A nanobody against a BON domain-containing protein

The surface this nanobody covers is a patchwork of loops, strands and helix, where positively charged lysines and arginines lie near exposed leucines. It belongs to a BON domain-containing protein from a Spirochaetaceae bacterium, and the sequence used may be just one domain of that protein.

Target sequence: MARTDYEKMSEQVQKRINEEPGIADPSRISVRTEKAGGLLNRRRVIILEGSISNEAEGERAAEVAQAVLGGSDAVEIENRLVVPLI

Starting nanobody: QVQLQESGGGLVQPGGSLRLSCAASGSISGADDVGWYRQAPGKQREPVAISDSDGNTDYAEPVKGRFTISRDNAQNKVYLQMNSLKPEDTAVYYCWLDDYDTLYDSWGQGTQVTVSS

In silico complex, binder last:
Amino acid sequence: MARTDYEKMSEQVQKRINEEPGIADPSRISVRTEKAGGLLNRRRVIILEGSISNEAEGERAAEVAQAVLGGSDAVEIENRLVVPLI
Amino acid sequence: QVQLQESGGGLVQPGGSLRLSCAASGSISGADDVGWYRQAPGKQREPVAISDSDGNTDYAEPVKGRFTISRDNAQNKVYLQMNSLKPEDTAVYYCWLDDYDTLYDSWGQGTQVTVSS
């Protein structure tokens, strides 16, 4: 299916995270969109939440999200991924 | 994708009033923000009045107290009441909406407002 204006950013990012070989269990990663800033200067924020196996996976997930978004300055990525305590 | 069409622009004398309307081709109740931007010749497009889905509003400082935004989610319309118009308000006014879930916001084609003696 061709990409359209209706496809959500969170879904596009989640799809690429799910396909990323460097992430062991992408099902533990949640991607959602928030808005930040005031009404006159609102920004898009992609939130990465959940559990990862190591810090490198968190960096990789953020890199994947950045690549989907084309490096746009209008979209921020907030990385809230954690490596759980044993 | 929602299509937006503005109406109500025109030529008006300083101190006059205009009411801009924006008709959406689909529901605006899912949009997080709706509003109006303007662009004067040689200047960057700037926000004028924005309303969020909770009914909060904000206005650019030069128009506060003179302009009022409203939205009618049932009819998929957005309005801008412009009072006490000044020559500095001369611009193309664009209806705009964004739900912040996609890469793209939606823009109308614009309506010219000219405030001149």

Residues are numbered sequentially along each chain, not by an antibody scheme. All structures and binding outcomes here are computational estimates, and none has been measured.

At the start, the binder's CDR1 aspartates pair with target Lys35 and Arg42, while CDR2 and framework Pro47 cover the target's Leu39–Leu40 patch. CDR3 spans target Lys8, Met9, Lys35, Arg42, Arg44 and Leu69. Each variant is made from, and compared with, the best design so far, called the incumbent.

D58R is computed to be strongly unfavorable. Binder Asp58 in CDR2 lies against target Leu39 and Leu40, and with arginine there the complex cannot be placed reliably. A long, positive side chain may be a poor match for this small patch on a basic loop. The starting design remains the incumbent.

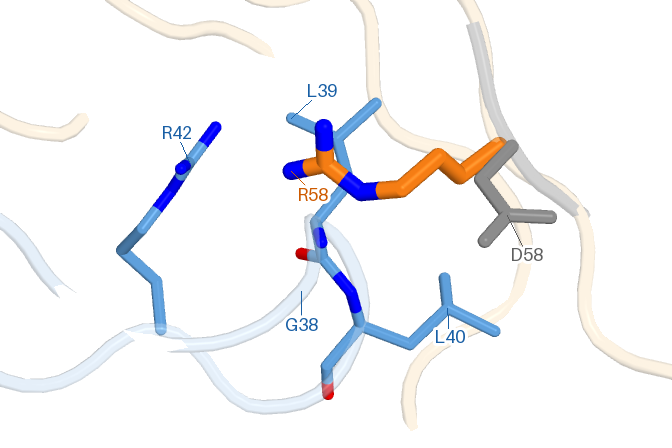
D58R is overlaid on the earlier pose, with the old side chain gray, the new one orange, and target Gly38, Leu39, Leu40 and Arg42 blue. Dashes in these pictures mark polar contacts in a single prediction; the discussion ignores those that don't recur across predictions.

L103F leaves predicted binding essentially unchanged. Binder Leu103 in CDR3 touches target Met9 and Leu69. Phenylalanine keeps both and reaches target Arg44 and Val75, while binder Tyr104 picks up target Tyr6. There seems to be room for a ring, but extra contact alone brings no clear benefit, and leucine stays.

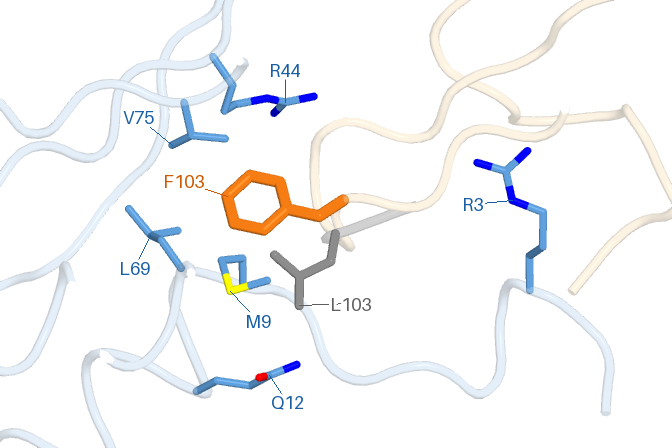
L103F is shown with target Met9, Arg44, Leu69 and Val75.

With D52Q and D101F, predicted binding is reduced. In the incumbent, Asp52 in CDR2 touches target Leu39, while Asp101 in CDR3 rests on target Lys8 and makes a backbone-to-backbone hydrogen bond with target Met9. The variant has no dependable pose, so its contacts cannot tell us which mutation is responsible.

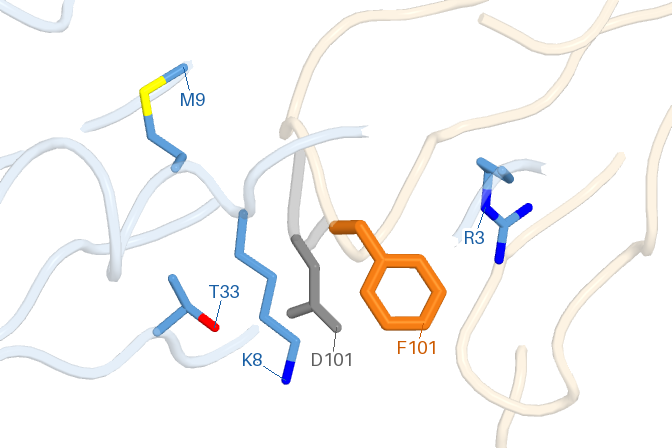
D101F is shown with target Lys8, Met9 and Thr33.

The CDR3 combination D98W, D99E, D101N and T102E is computed to be favorable. Binder residue 98 trades a salt bridge to target Arg44 for tryptophan packing across target Lys35, Arg42, Arg43 and Arg44. Binder Glu99 gains a backbone hydrogen bond to that same Arg44. Binder Asn101 keeps the bond to target Met9 and adds hydrogen bonds to target Ser10 and Thr33, while binder Glu102 adds a hydrogen bond to target Tyr6 and a salt bridge to target Lys8.

Aromatic rings often lie well against lysine and arginine, which may explain part of the gain. However, the pose shifts and the mutations arrive together, so none can take the credit alone. All four pass into the new incumbent.

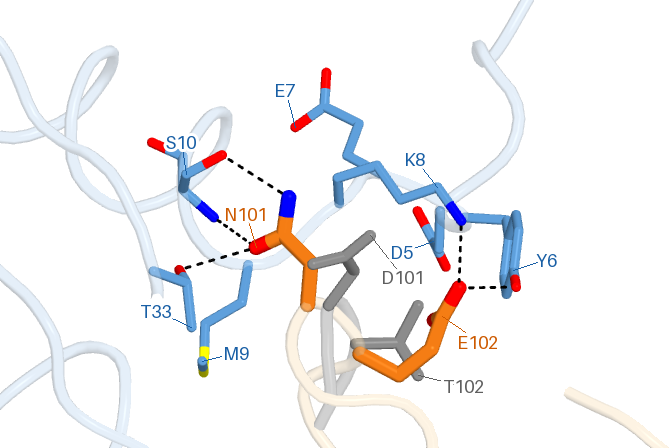
D101N and T102E are shown with target Tyr6, Lys8, Met9, Ser10 and Thr33.

W98E with E102V sharply reduces predicted binding. Binder Glu98 forms a salt bridge with target Arg44 but gives up the ring's contacts with target Lys35, Arg42 and Arg43. Binder Val102 retains its backbone bond to target Arg44 and loses target Tyr6 and Lys8. The new charge pair apparently cannot replace what the two old side chains supply.

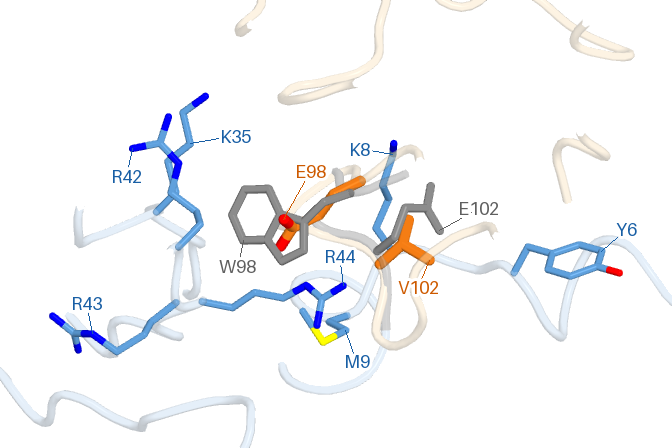
W98E and E102V are shown with target Tyr6, Lys8, Lys35 and Arg42 to Arg44.

D33Q with N101D is computed to be unfavorable. Binder Gln33 in CDR1 still touches target Arg42 but, being neutral, loses the salt bridge. Binder Asp101 preserves the asparagine's hydrogen bonds and touches target Lys8, while binder Glu102 loses its salt bridge to that lysine and its packing against target Tyr6. Either lost charge pair could contribute.

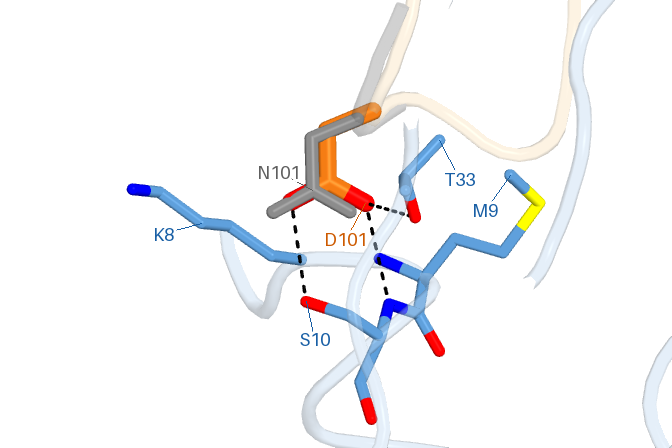
N101D is shown with target Lys8, Met9, Ser10 and Thr33.

For W98D, N101G, Y104F and D105S together, predicted binding is greatly reduced. In a shifted pose, binder Asp98 pairs with target Lys35 and Arg44 but lacks the tryptophan's packing. Binder Gly101 loses the hydrogen bonds to target Met9, Ser10 and Thr33, and binder Ser105 loses the aspartate's salt bridge to target Arg44. Binder residue 104 only grazes the target either way. Again, added charge pairing does not seem to offset the losses.

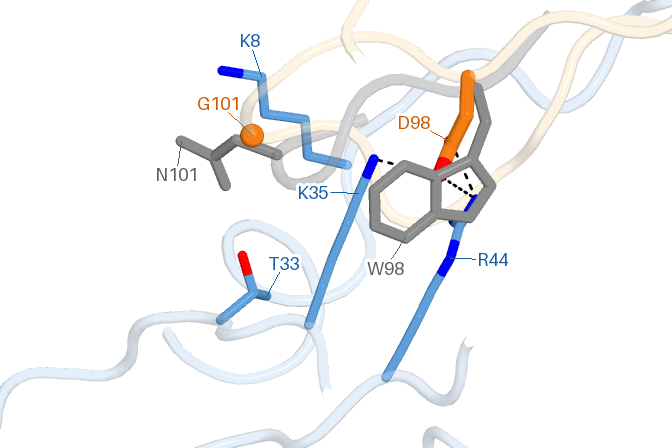
W98D and N101G are shown with target Lys8, Thr33, Lys35 and Arg44, with the old binder overlaid on the new pose.

I50E, N56V, N101M and Y104T are jointly computed to be strongly unfavorable. No reliable pose emerges. Binder Ile50 in CDR2 normally sits against target Leu39 and Leu40, where a charge would probably be costly, and methionine cannot reproduce the side-chain hydrogen bonds of binder Asn101. Binder Asn56 and Tyr104 have little contact to lose, though their part cannot be separated out.

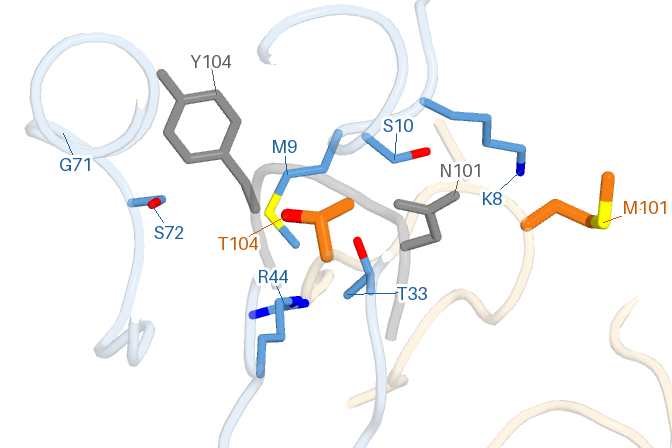
N101M and Y104T are overlaid on the earlier pose, near target Ser10, Thr33, Arg44, Gly71 and Ser72.

Combining D33Y, D58F, W98E and E102F greatly reduces predicted binding. The mutations remove the acidic partners of target Arg42 and Lys8, take the ring off the basic patch, and add bulk beside target Leu39 and Leu40. The binder's placement becomes uncertain, and any of these changes could be the cause.

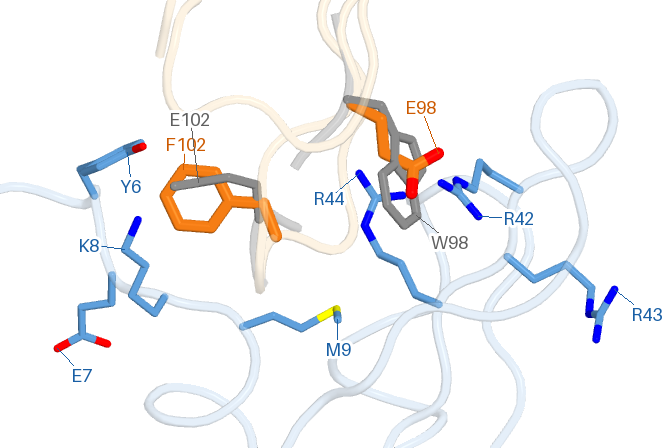
W98E and E102F are overlaid on the earlier pose, near target Tyr6, Lys8 and Arg42 to Arg44.

N101Y with L103I is computed to be unfavorable. Binder Tyr101 keeps the backbone bond to target Met9 and leans on target Lys8, but loses the hydrogen bonds to target Ser10 and Thr33. Binder Ile103 holds target Met9 without reaching target Leu69, and binder Glu102 loses its salt bridge. Both polar and nonpolar losses may matter.

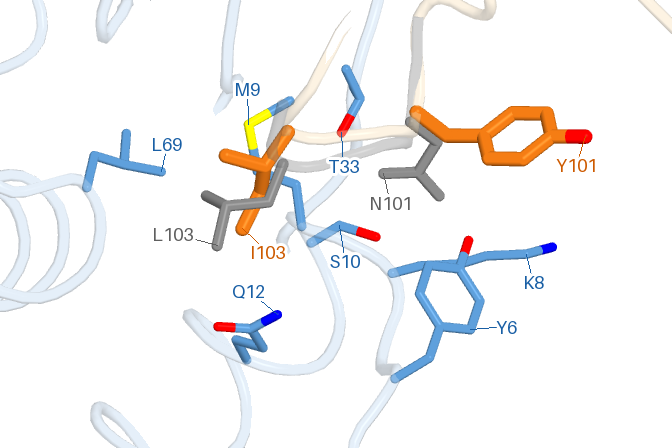
N101Y and L103I are shown with target Lys8, Met9, Ser10, Thr33 and Leu69.

With D58W and W98D, predicted binding falls steeply. A bulky ring replaces the small binder residue beside target Leu39 and Leu40, while the ring covering target Lys35 and Arg42 to Arg44 disappears. There is no trustworthy pose from which to apportion the effect.

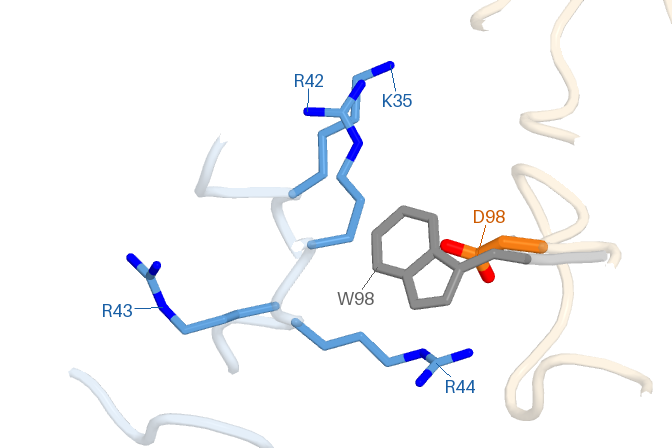
W98D is overlaid on the earlier pose, near target Lys35, Arg42, Arg43 and Arg44.

D33N with D52S is computed to be strongly unfavorable. In the incumbent, Asp33 forms a salt bridge with target Arg42 and Asp52 touches target Leu39, whereas the variant finds no convincing pose. Both mutations are modest in shape, but each removes a negative charge near a basic loop, which may weaken the modelled attraction.

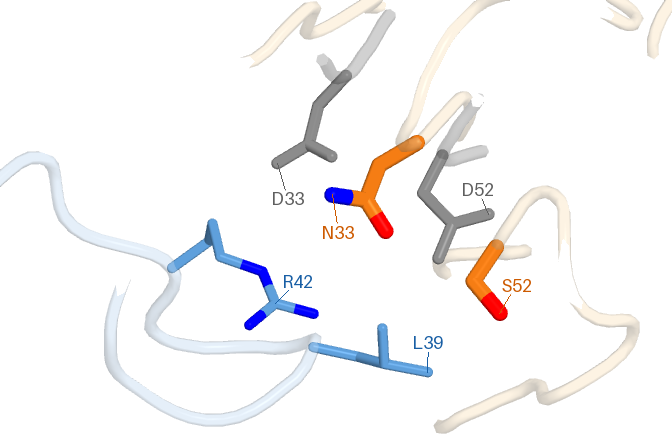
D33N and D52S are shown with target Leu39 and Arg42.

E99Y alone greatly reduces predicted binding. The tyrosine keeps the backbone hydrogen bond to target Arg44 and adds packing against target Arg3 and Tyr6. But the pose shifts: binder Trp98 loses target Lys35 and Arg43, and binder Asp33 no longer packs against target Arg42. New local contacts seem to come at the expense of more useful ones elsewhere.

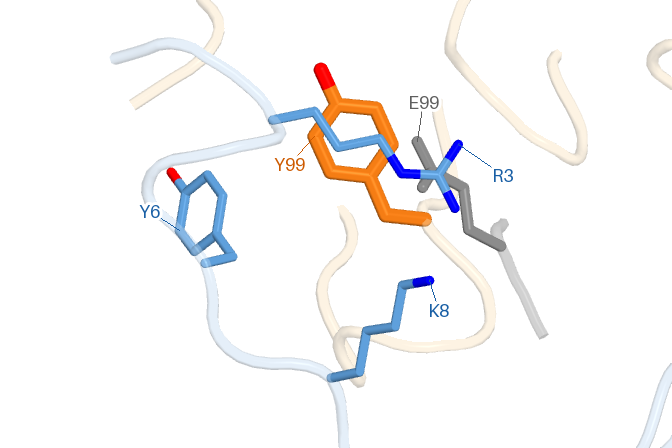
E99Y is shown with target Arg3, Tyr6 and Lys8.

N101L is computed to be unfavorable. Leucine keeps the backbone bond to target Met9 and touches target Lys8, but the hydrogen bonds to target Ser10 and Thr33 vanish. Because leucine is close to asparagine in size and nothing else is mutated, this suggests that polarity matters here. The incumbent keeps Asn101.

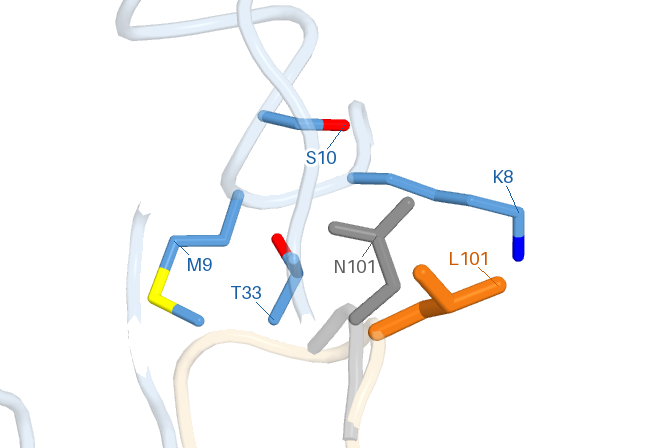
N101L is shown with target Lys8, Met9, Ser10 and Thr33.

For N101T with L103E, predicted binding is sharply reduced. Binder Glu103 abandons the leucine's packing against target Met9 and Leu69 and takes over the hydrogen bonds to target Ser10 and Thr33, leaving binder Thr101 with a backbone bond to target Lys8. Binder Glu99 and Glu102 both lose their backbone bonds to target Arg44. The loop appears to rearrange to satisfy the new charge, at considerable cost.

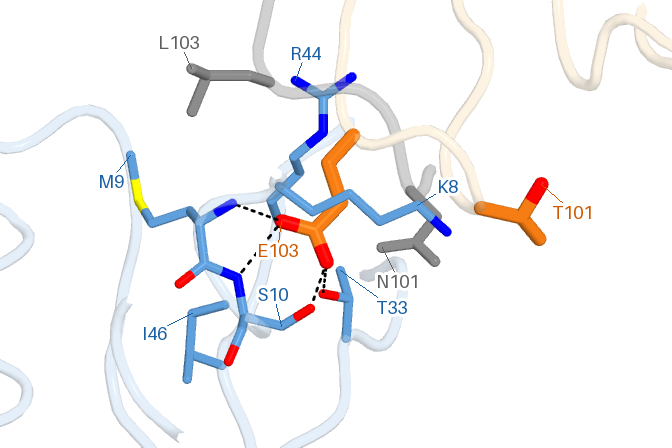
N101T and L103E are shown with target Lys8, Met9, Ser10, Thr33 and Arg44, with the old binder overlaid on the new pose.

L103Y improves predicted binding. Tyrosine keeps the contact with target Met9, exchanges target Leu69 for Gln12 and Val68, and forms a backbone-to-backbone hydrogen bond with target Asp73. Its polar-tipped ring may suit this partly polar site. The earlier phenylalanine sits in a different CDR3 sequence, so that comparison does not isolate the hydroxyl. Tyr103 joins the incumbent.

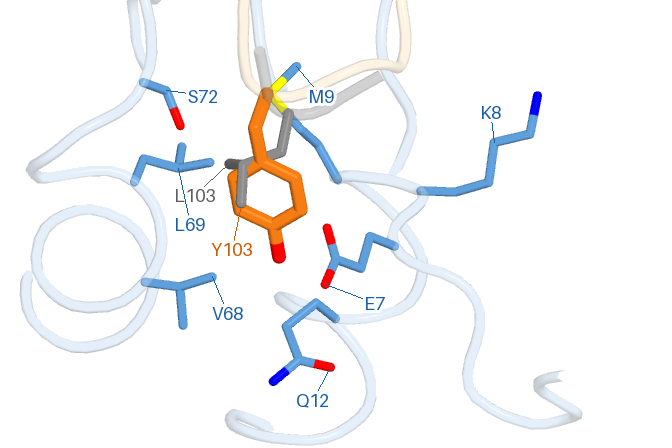
L103Y is shown with target Met9, Gln12, Val68 and Leu69.

With S29A, predicted binding is about the same. Neither serine nor alanine at this CDR1 position makes lasting contact with the target. Binder Tyr103 loses its contact with target Gln12 at no evident cost, suggesting that this contact is dispensable. The mutation is not carried forward.

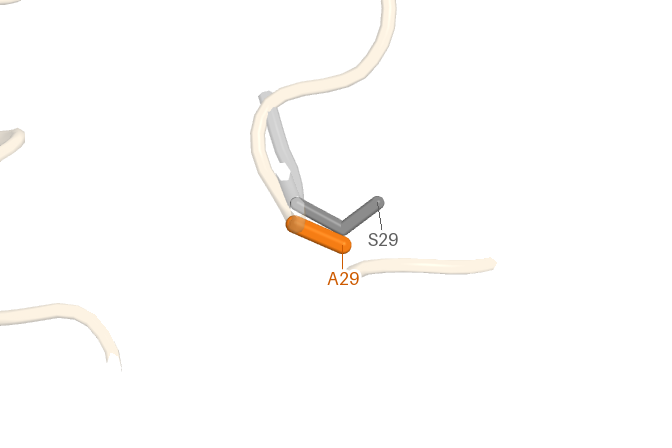
S29A is shown with no target residue close enough to draw.

Y59L with Y100F is computed to be unfavorable. Binder residue 59 in CDR2 only brushes target Leu40 before and after, and binder Phe100 covers target Thr33, Glu34 and Lys35 just as the tyrosine does. The contacts do not explain this result, and both tyrosines stay.

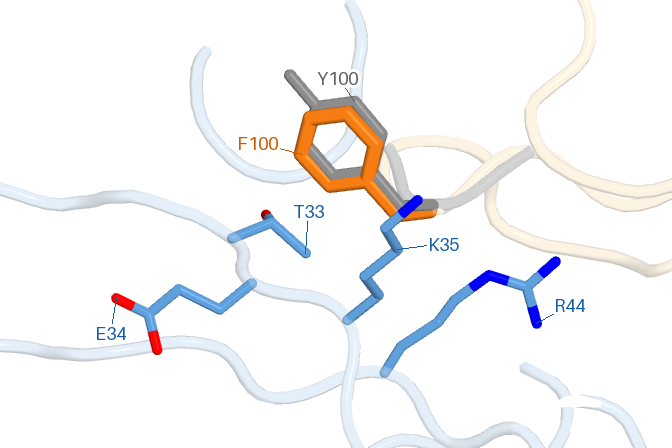
Y100F is shown with target Thr33, Glu34, Lys35 and Arg44.

G30N with I50V is computed to be favorable. Binder residue 30 in CDR1 has no persistent target contact in either form, and the smaller, still nonpolar binder Val50 keeps target Leu39 and Leu40. Binder Tyr103 gains contact with target Lys8, but this does not clearly explain the gain or assign it to either mutation. Both are kept.

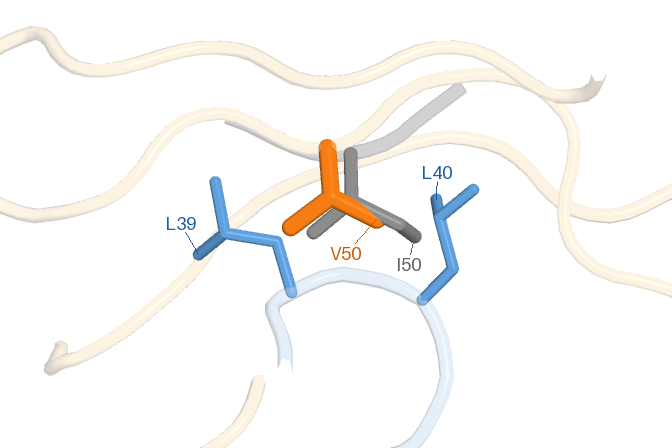
I50V is shown with target Leu39 and Leu40.

This incumbent is the best design overall, with predicted binding greatly improved over the start and a confidently modelled interface. It carries G30N, I50V, D98W, D99E, D101N, T102E and L103Y.

Final nanobody: QVQLQESGGGLVQPGGSLRLSCAASGSISNADDVGWYRQAPGKQREPVAVSDSDGNTDYAEPVKGRFTISRDNAQNKVYLQMNSLKPEDTAVYYCWLWEYNEYYDSWGQGTQVTVSS

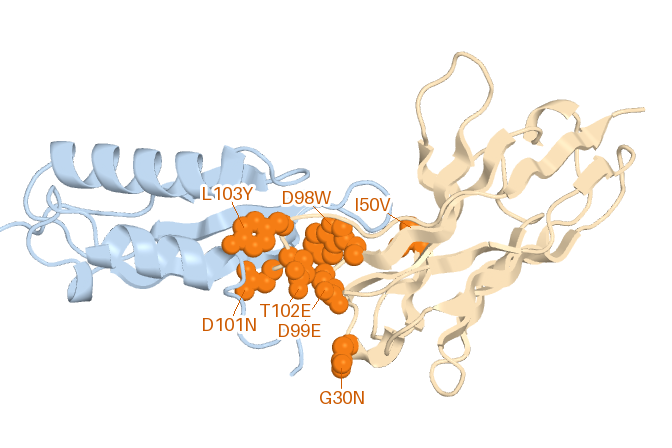
The final complex is shown with the target pale blue, the binder pale orange, and side chains that differ from the start as orange spheres.

The predictions favor a binder whose CDR3 carries most of the interface with a mix of rings and polar groups. Binder Trp98 lies across target Lys35 and Arg42 to Arg44, binder Tyr100 covers the target strand from Thr33 to Lys35, and binder Tyr103 sits against target Lys8 and Met9. Between them, the favored design has a small hydrogen-bonding asparagine at 101 for target Ser10 and Thr33, and a glutamate at 102 for target Tyr6 and Lys8. Target Arg44 is held by backbone bonds from binder Glu99 and Glu102 and a salt bridge from binder Asp105, while binder Tyr104 meets target Gly71 and Ser72.

Outside CDR3, the predictions favor keeping binder Asp33 opposite target Arg42, and covering target Leu39 and Leu40 with compact binder residues: Pro47, a nonpolar side chain at 50, and aspartates at 52 and 58. Single mutations argue against arginine at binder position 58, tyrosine at 99 and leucine at 101. Combined mutations, with less certainty about the cause, argue against an acid at 50, 98 or 103 and against removing the charge at 33, 52 or 102. On this basic surface, the computed preference is for acids in particular places alongside aromatic packing, rather than for negative charge everywhere.